Researcher: The target is a DUF4325 domain-containing protein, or possibly one domain of it: MSKLKYDFAKEFTDTPGPRYKKLGSFSGEEFREILRDLLKRYEKIEIDGSGIRSSFSPSFLSEAFSPLCQEMGEEYFFDRVSLISSKNPKLKEKFEFYSKNLQ

The starting nanobody, numbered sequentially rather than by an antibody scheme, is: QVQLVESGGGLVQSGDSLRLSCTASGRDFSMYAIGWYRQAPGKRRELVADILISGTKVYADSVKGRFTISRDNTKDTVYLQMNSLKPEDTAVYYCNAVNLRLKESYWGKGTQVTVSS

Backbone model:
Amino acid sequence: MSKLKYDFAKEFTDTPGPRYKKLGSFSGEEFREILRDLLKRYEKIEIDGSGIRSSFSPSFLSEAFSPLCQEMGEEYFFDRVSLISSKNPKLKEKFEFYSKNLQ
Amino acid sequence: QVQLVESGGGLVQSGDSLRLSCTASGRDFSMYAIGWYRQAPGKRRELVADILISGTKVYADSVKGRFTISRDNTKDTVYLQMNSLKPEDTAVYYCNAVNLRLKESYWGKGTQVTVSS
Repeated sequence: MSKLKYDFAKEFTDTPGPRYKKLGSFSGEEFREILRDLLKRYEKIEIDGSGIRSSFSPSFLSEAFSPLCQEMGEEYFFDRVSLISSKNPKLKEKFEFYSKNLQ
Repeated sequence: QVQLVESGGGLVQSGDSLRLSCTASGRDFSMYAIGWYRQAPGKRRELVADILISGTKVYADSVKGRFTISRDNTKDTVYLQMNSLKPEDTAVYYCNAVNLRLKESYWGKGTQVTVSS
């Protein structure tokens, strides 16, 4: 089973967008759809957010990750998916918090 | 529309090398993640190697160390260098171009690779 190191900025956007597709481009909702497809292809996905020029908002994080976390269960979801940044060491903690908590 | 043409397949002996090519037309190939898949008779199509838009490469465990994927966007071509071929590598090899944001997926018609012992 393969592990993907996903370059968020190069593969998706360097400026994460709003919660929903109807609110703008590069939304949390849109990324959730992409992540669902990535989970069909790869066993583990490490999302590298180091390349973004802005920040991941709470609304983006919650929409991108929380529905999948609820569907899969926390233990299994976090075993398969992580979000990290060398430029923002606290991103992993925010990712885990907002994956568990729909905001 | 993207059209994909695979080439480079053939009959070789165990231990030989082959290089497959997948050439695209229609759109800027750099917008797509490109994957090589293979299907042996009676088996499911399986991922062999991916190269993502970023250049990140992913390999199936069965081919790691033997196969290398690369891309040349100036030629709209992706290559699969297959070294140390084994009879179990015998399959039809398919090229797949994907853009998940645009919800686009295109397949080539495949090229046969046969490895005799």

How does it sit?

Modeller: All structures and effects here come from computed predictions of the interface, not from measurement. The binder's CDR2 lies against target L4, K10, E11 and Y42. Its CDR3 meets a hydrophobic patch of target F12, F26, I34 and L38, and forms salt bridges with E30 and E33. Framework Y37 hydrogen-bonds to target R41.

Researcher: The first round changes binder L to F at position 52, in CDR2. What happens?

Modeller: The leucine packs against target L4 and E11. The substitution is expected to reduce affinity. The ring keeps both contacts and adds Y42, so the contacts don't explain the loss, though binder S54 stops packing against E11. Leucine stays.

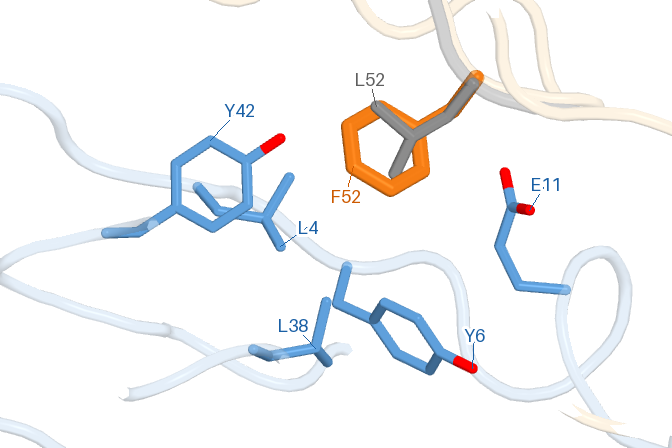
L to F at position 52 near target L4, Y6, E11, L38 and Y42, with old side chains gray, new ones orange and target residues blue. These views use one predicted model apiece and draw its polar contacts as dashes; a bond that most other predictions lack is treated as absent in the text.

Researcher: And L to A at position 52?

Modeller: Replacing that same leucine is expected to hurt badly. No reliable pose emerges, perhaps because a methyl group cannot fill the space beside target L4.

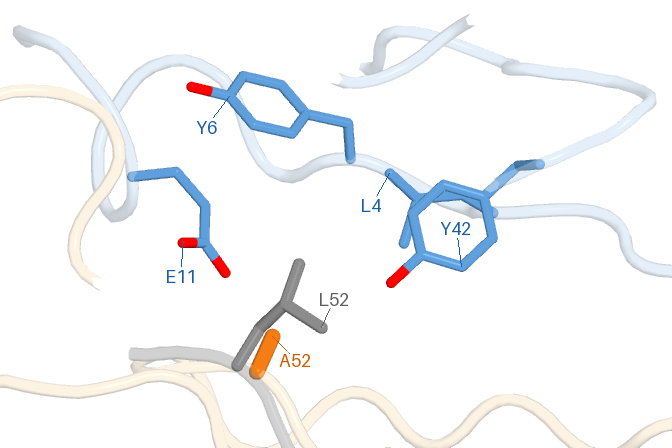
L to A at position 52, with target L4, Y6, E11 and Y42.

Researcher: What about L to F at position 100, in CDR3?

Modeller: This leucine rests on target I34, D37 and L38. Phenylalanine is expected to enhance affinity and enters the parent sequence. It also reaches target R41, which gains a hydrogen bond from binder N96. The broader ring probably covers this helix face better.

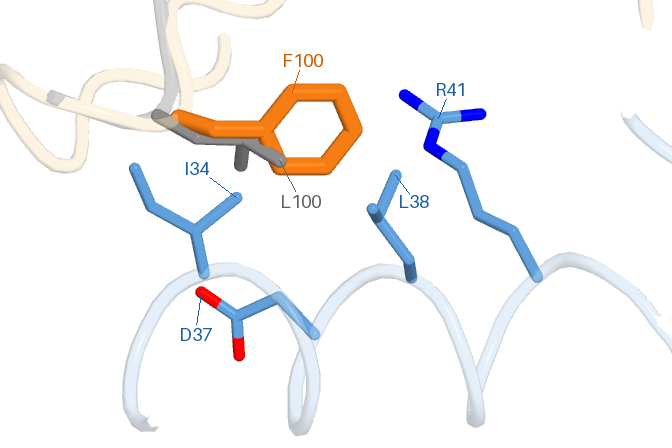
L to F at position 100, with target I34, D37, L38 and R41.

Researcher: Next come S to H at position 54, N to Q at position 96 and F to H at position 100, together.

Modeller: S54 packs against target K10 and E11 and hydrogen-bonds to E11, while N96 and F100 sit as just described. The set is expected to reduce affinity sharply and is dropped. H54 loses K10 and one hydrogen bond, Q96 loses R41, and H100 retains only I34. Binder T56 gains bonds to E11 as I53 loses one. Thinner packing may be responsible, but no single substitution can be blamed.

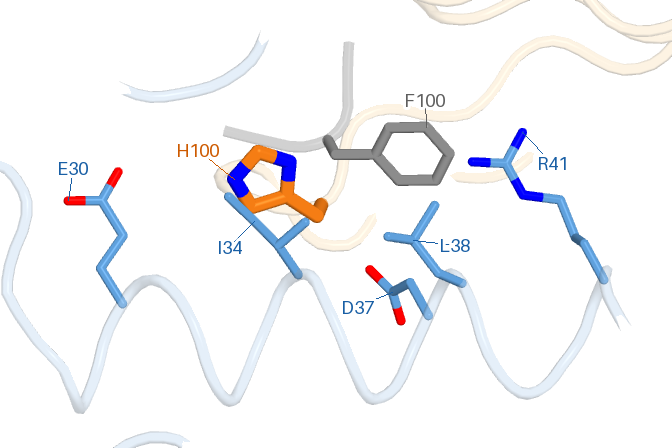
F to H at position 100, with target E30, I34, D37, L38 and R41.

Researcher: How does A to V at position 33, in CDR1, fare?

Modeller: The alanine has no consistent contact with the target. Valine is expected to help and is carried forward. It only grazes target E11, R41 and Y42, so it may fill a small gap or support neighbouring loops.

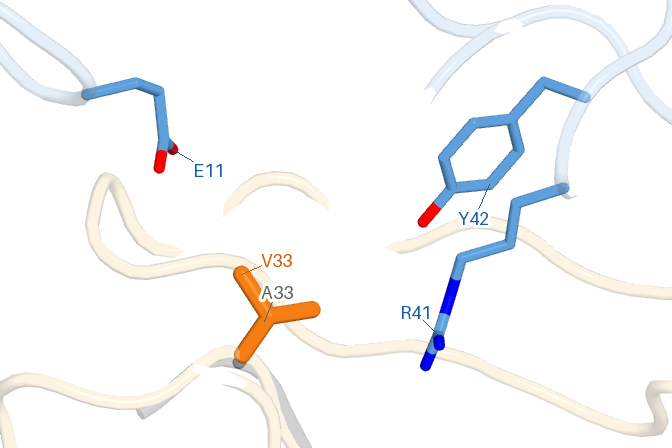
A to V at position 33, with target E11, R41 and Y42.

Researcher: Now V to Y at position 33, R to Q at position 101 and K to S at position 103?

Modeller: V33 makes those light contacts. In CDR3, R101 packs against target F12 and F26 and pairs with E30, while K103 pairs with E33. A large drop in affinity is expected, so the parent sequence stands. Y33 hydrogen-bonds to E11, but Q101 only brushes its surroundings and S103 loses contact. Removing both salt bridges is a plausible cause, although the tyrosine could contribute.

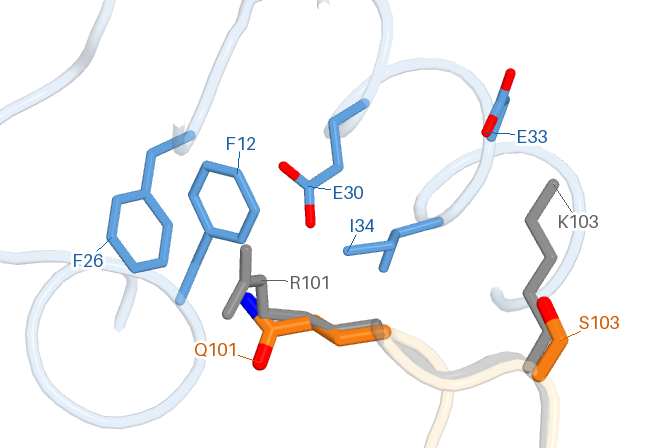
R to Q at position 101 and K to S at position 103, with target F12, F26, E30, E33 and I34.

Researcher: What does R to V at position 101 do alone?

Modeller: It replaces the arginine spanning target F12, F26 and E30, and is expected to hurt. Valine only skims E11, F12, E30 and I34. It presumably lacks both the reach to pack well and the charge to pair with glutamate.

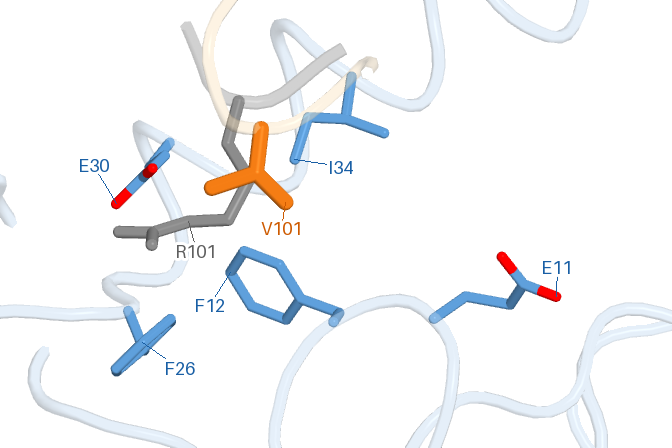
R to V at position 101, with target E11, F12, F26, E30 and I34.

Researcher: And Y to L at position 59, in CDR2?

Modeller: The tyrosine just grazes target S2. Affinity is expected to stay about the same, and tyrosine remains. Leucine makes no lasting contact, suggesting that this edge contributes little.

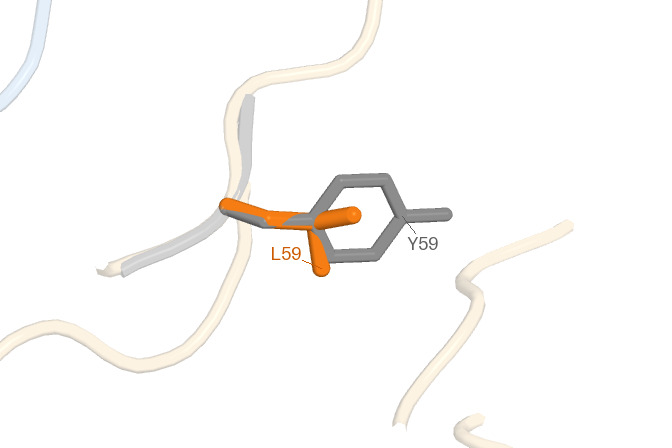
Y to L at position 59, with no target residue near enough to draw.

Researcher: What about S to N at position 105, in CDR3?

Modeller: The serine has no stable target contact. Little change is expected, so it stays. Asparagine finds no partner either, consistent with a position outside the interface.

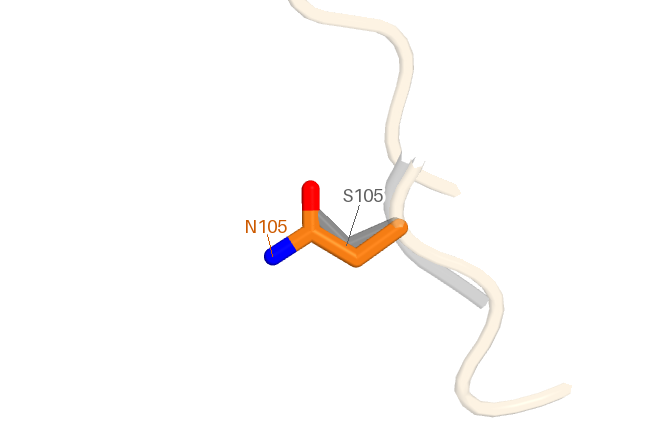
S to N at position 105, with no target residue within drawing range.

Researcher: Back in CDR2, what of I to Y at position 53?

Modeller: I53 makes a backbone hydrogen bond with target E11. Tyrosine is expected to reduce affinity and is set aside. The bond disappears, leaving faint contacts with K10 and E11, possibly because the ring shifts the loop.

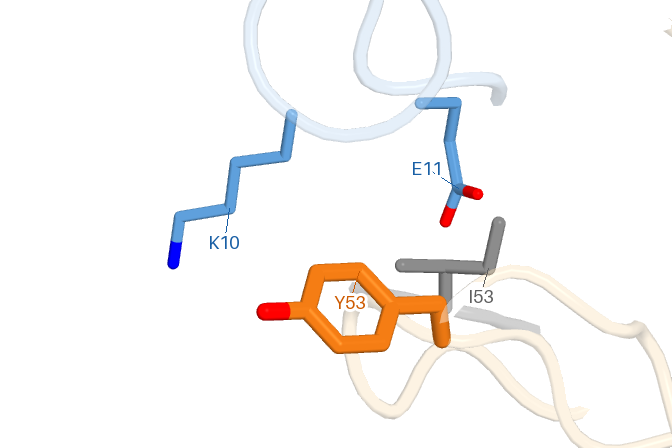
I to Y at position 53, with target K10 and E11.

Researcher: Next door, S to Q at position 54?

Modeller: In the current parent sequence, S54 packs against target D7 and K10 and makes backbone and side-chain hydrogen bonds with E11. This substitution is expected to hurt greatly. Glutamine packs against K10 and E11, but both bonds vanish, as does the one from binder I53. A short hydroxyl side chain probably lets the loop close around the glutamate.

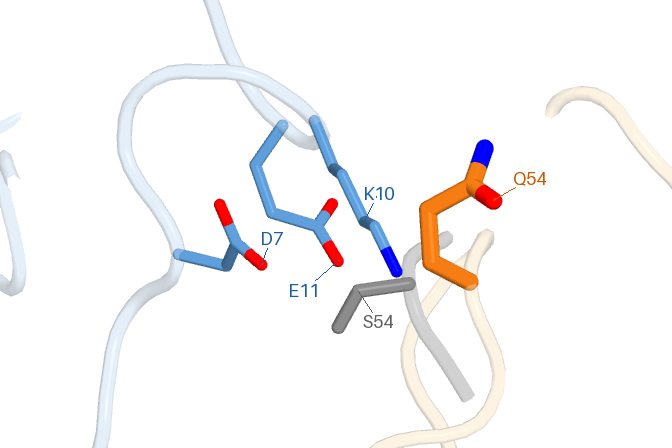
S to Q at position 54, with target D7, K10 and E11.

Researcher: How about L to S at position 52?

Modeller: The leucine still lies against target L4 and E11. Serine is expected to reduce affinity steeply. It hydrogen-bonds to E11, and binder T56 picks up target K5, but these apparently cannot replace the hydrophobic packing against L4.

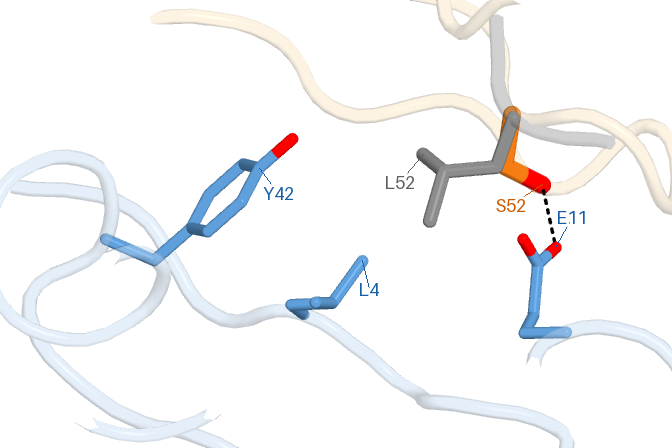
L to S at position 52, with target L4, E11 and Y42.

Researcher: And L to I at position 52?

Modeller: This swaps the same leucine for its isomer and is expected to hurt severely, so leucine remains. Isoleucine also packs against target L4 and E11, leaving the result unexplained by contacts. Branching next to the backbone may fit poorly here.

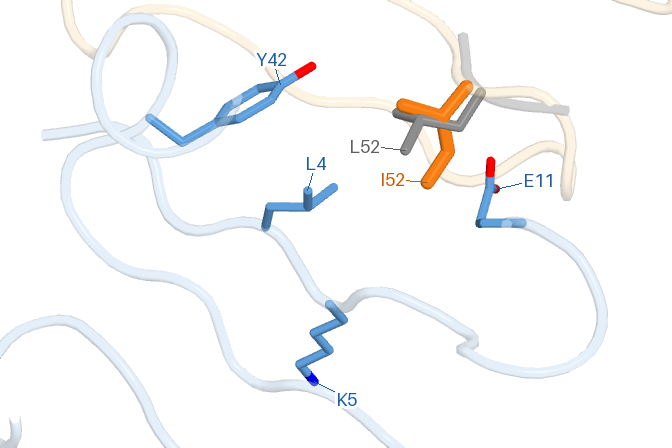
L to I at position 52, with target L4, K5, E11 and Y42.

Researcher: What happens with G to D at position 35, in CDR1?

Modeller: The glycine makes only glancing contact with target R41. No real change in affinity is expected, and glycine is kept. Aspartate forms a salt bridge with R41, and binder L47, D50 and V58 gain packing against target M1. However, binder Y37 loses R41 and D50 stops packing against target Y42, so gains and losses may cancel.

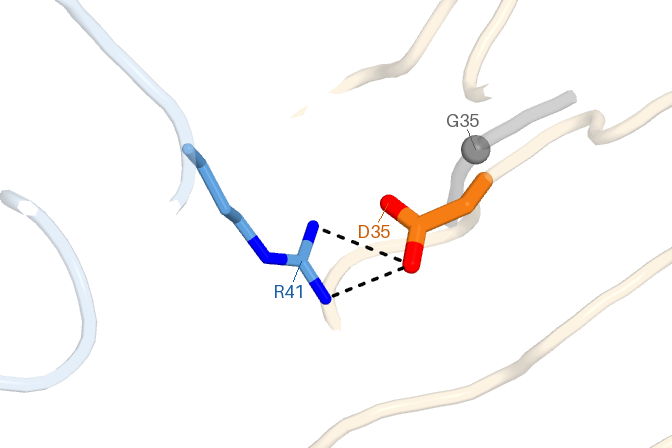
G to D at position 35, with target R41.

Researcher: And R to Y at position 101?

Modeller: The arginine again bridges target F12, F26 and E30. Tyrosine is expected to hurt heavily and is not kept. There is no dependable pose to inspect, but a rigid, neutral ring probably cannot mimic a flexible chain with a charged tip.

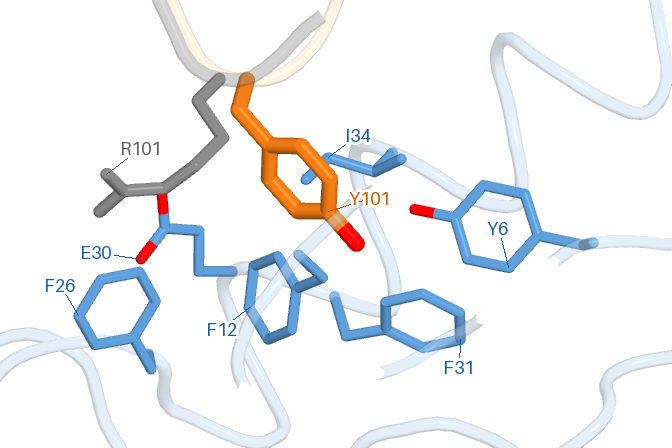
R to Y at position 101, overlaid on the earlier pose, with target Y6, F12, F26, E30, F31 and I34.

Researcher: What about combining I to M at position 34, L to F at position 52 and T to S at position 56?

Modeller: Binder I34, in CDR1, has no regular target contact. L52 packs against target L4 and E11, and T56, in CDR2, grazes L4 and K5. Together the substitutions are expected to enhance affinity, giving a new parent sequence. F52 packs against target L4, Y6, E11, L38 and Y42, S56 hydrogen-bonds to the K5 backbone, and binder I53 gains packing against E11. M34 still has no steady contact. Since F52 alone is expected to hurt in the starting design, its fit may depend on these partners or on V33 and F100. No substitution can take sole credit.

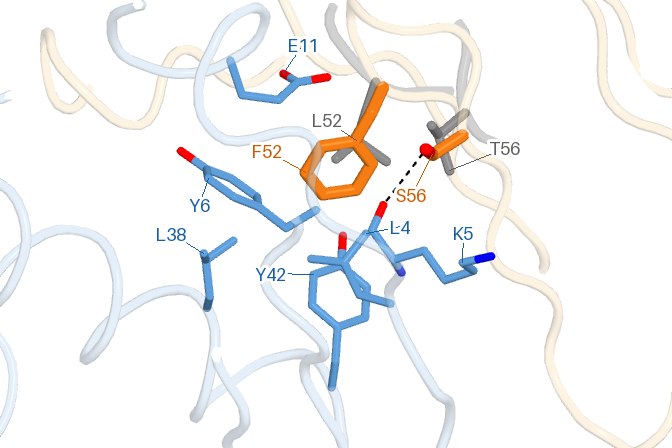
L to F at position 52 and T to S at position 56, with target L4, K5, Y6, E11, L38 and Y42.

Researcher: Which design is best overall?

Modeller: That one, carrying V33, M34, F52, S56 and F100. It has a confidently modelled interface and is expected to enhance affinity greatly over the start. Its sequence is: QVQLVESGGGLVQSGDSLRLSCTASGRDFSMYVMGWYRQAPGKRRELVADIFISGSKVYADSVKGRFTISRDNTKDTVYLQMNSLKPEDTAVYYCNAVNFRLKESYWGKGTQVTVSS

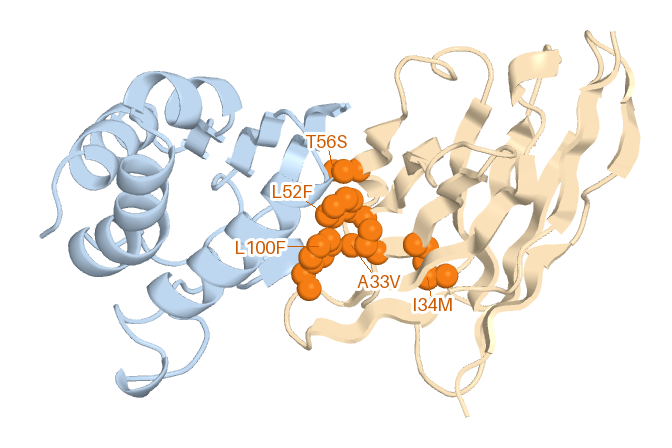
The final complex, with the target pale blue, the binder pale orange and side chains differing from the start as orange spheres.

Researcher: So what does this target want from a binder?

Modeller: The predictions favor an interface carried by CDR2 and CDR3. Position 52 needs hydrophobic bulk against target L4: leucine, or phenylalanine in the final context. I53 and a small S54 hold target E11, with S56 reaching the K5 backbone. Position 100 favors phenylalanine over the target's I34 and L38, and position 101 favors arginine, which packs against F12 and F26 while pairing with E30. Valine suits position 33. K103 pairs with target E33, and Y37, D50 and N96 engage target R41, though none of these four is varied alone.

The predictions argue against small or beta-branched residues at 52, tyrosine at 53, longer side chains at 54 and neutral replacements at 101. The substitutions at 35, 59 and 105 offer no expected gain, even where one adds a salt bridge.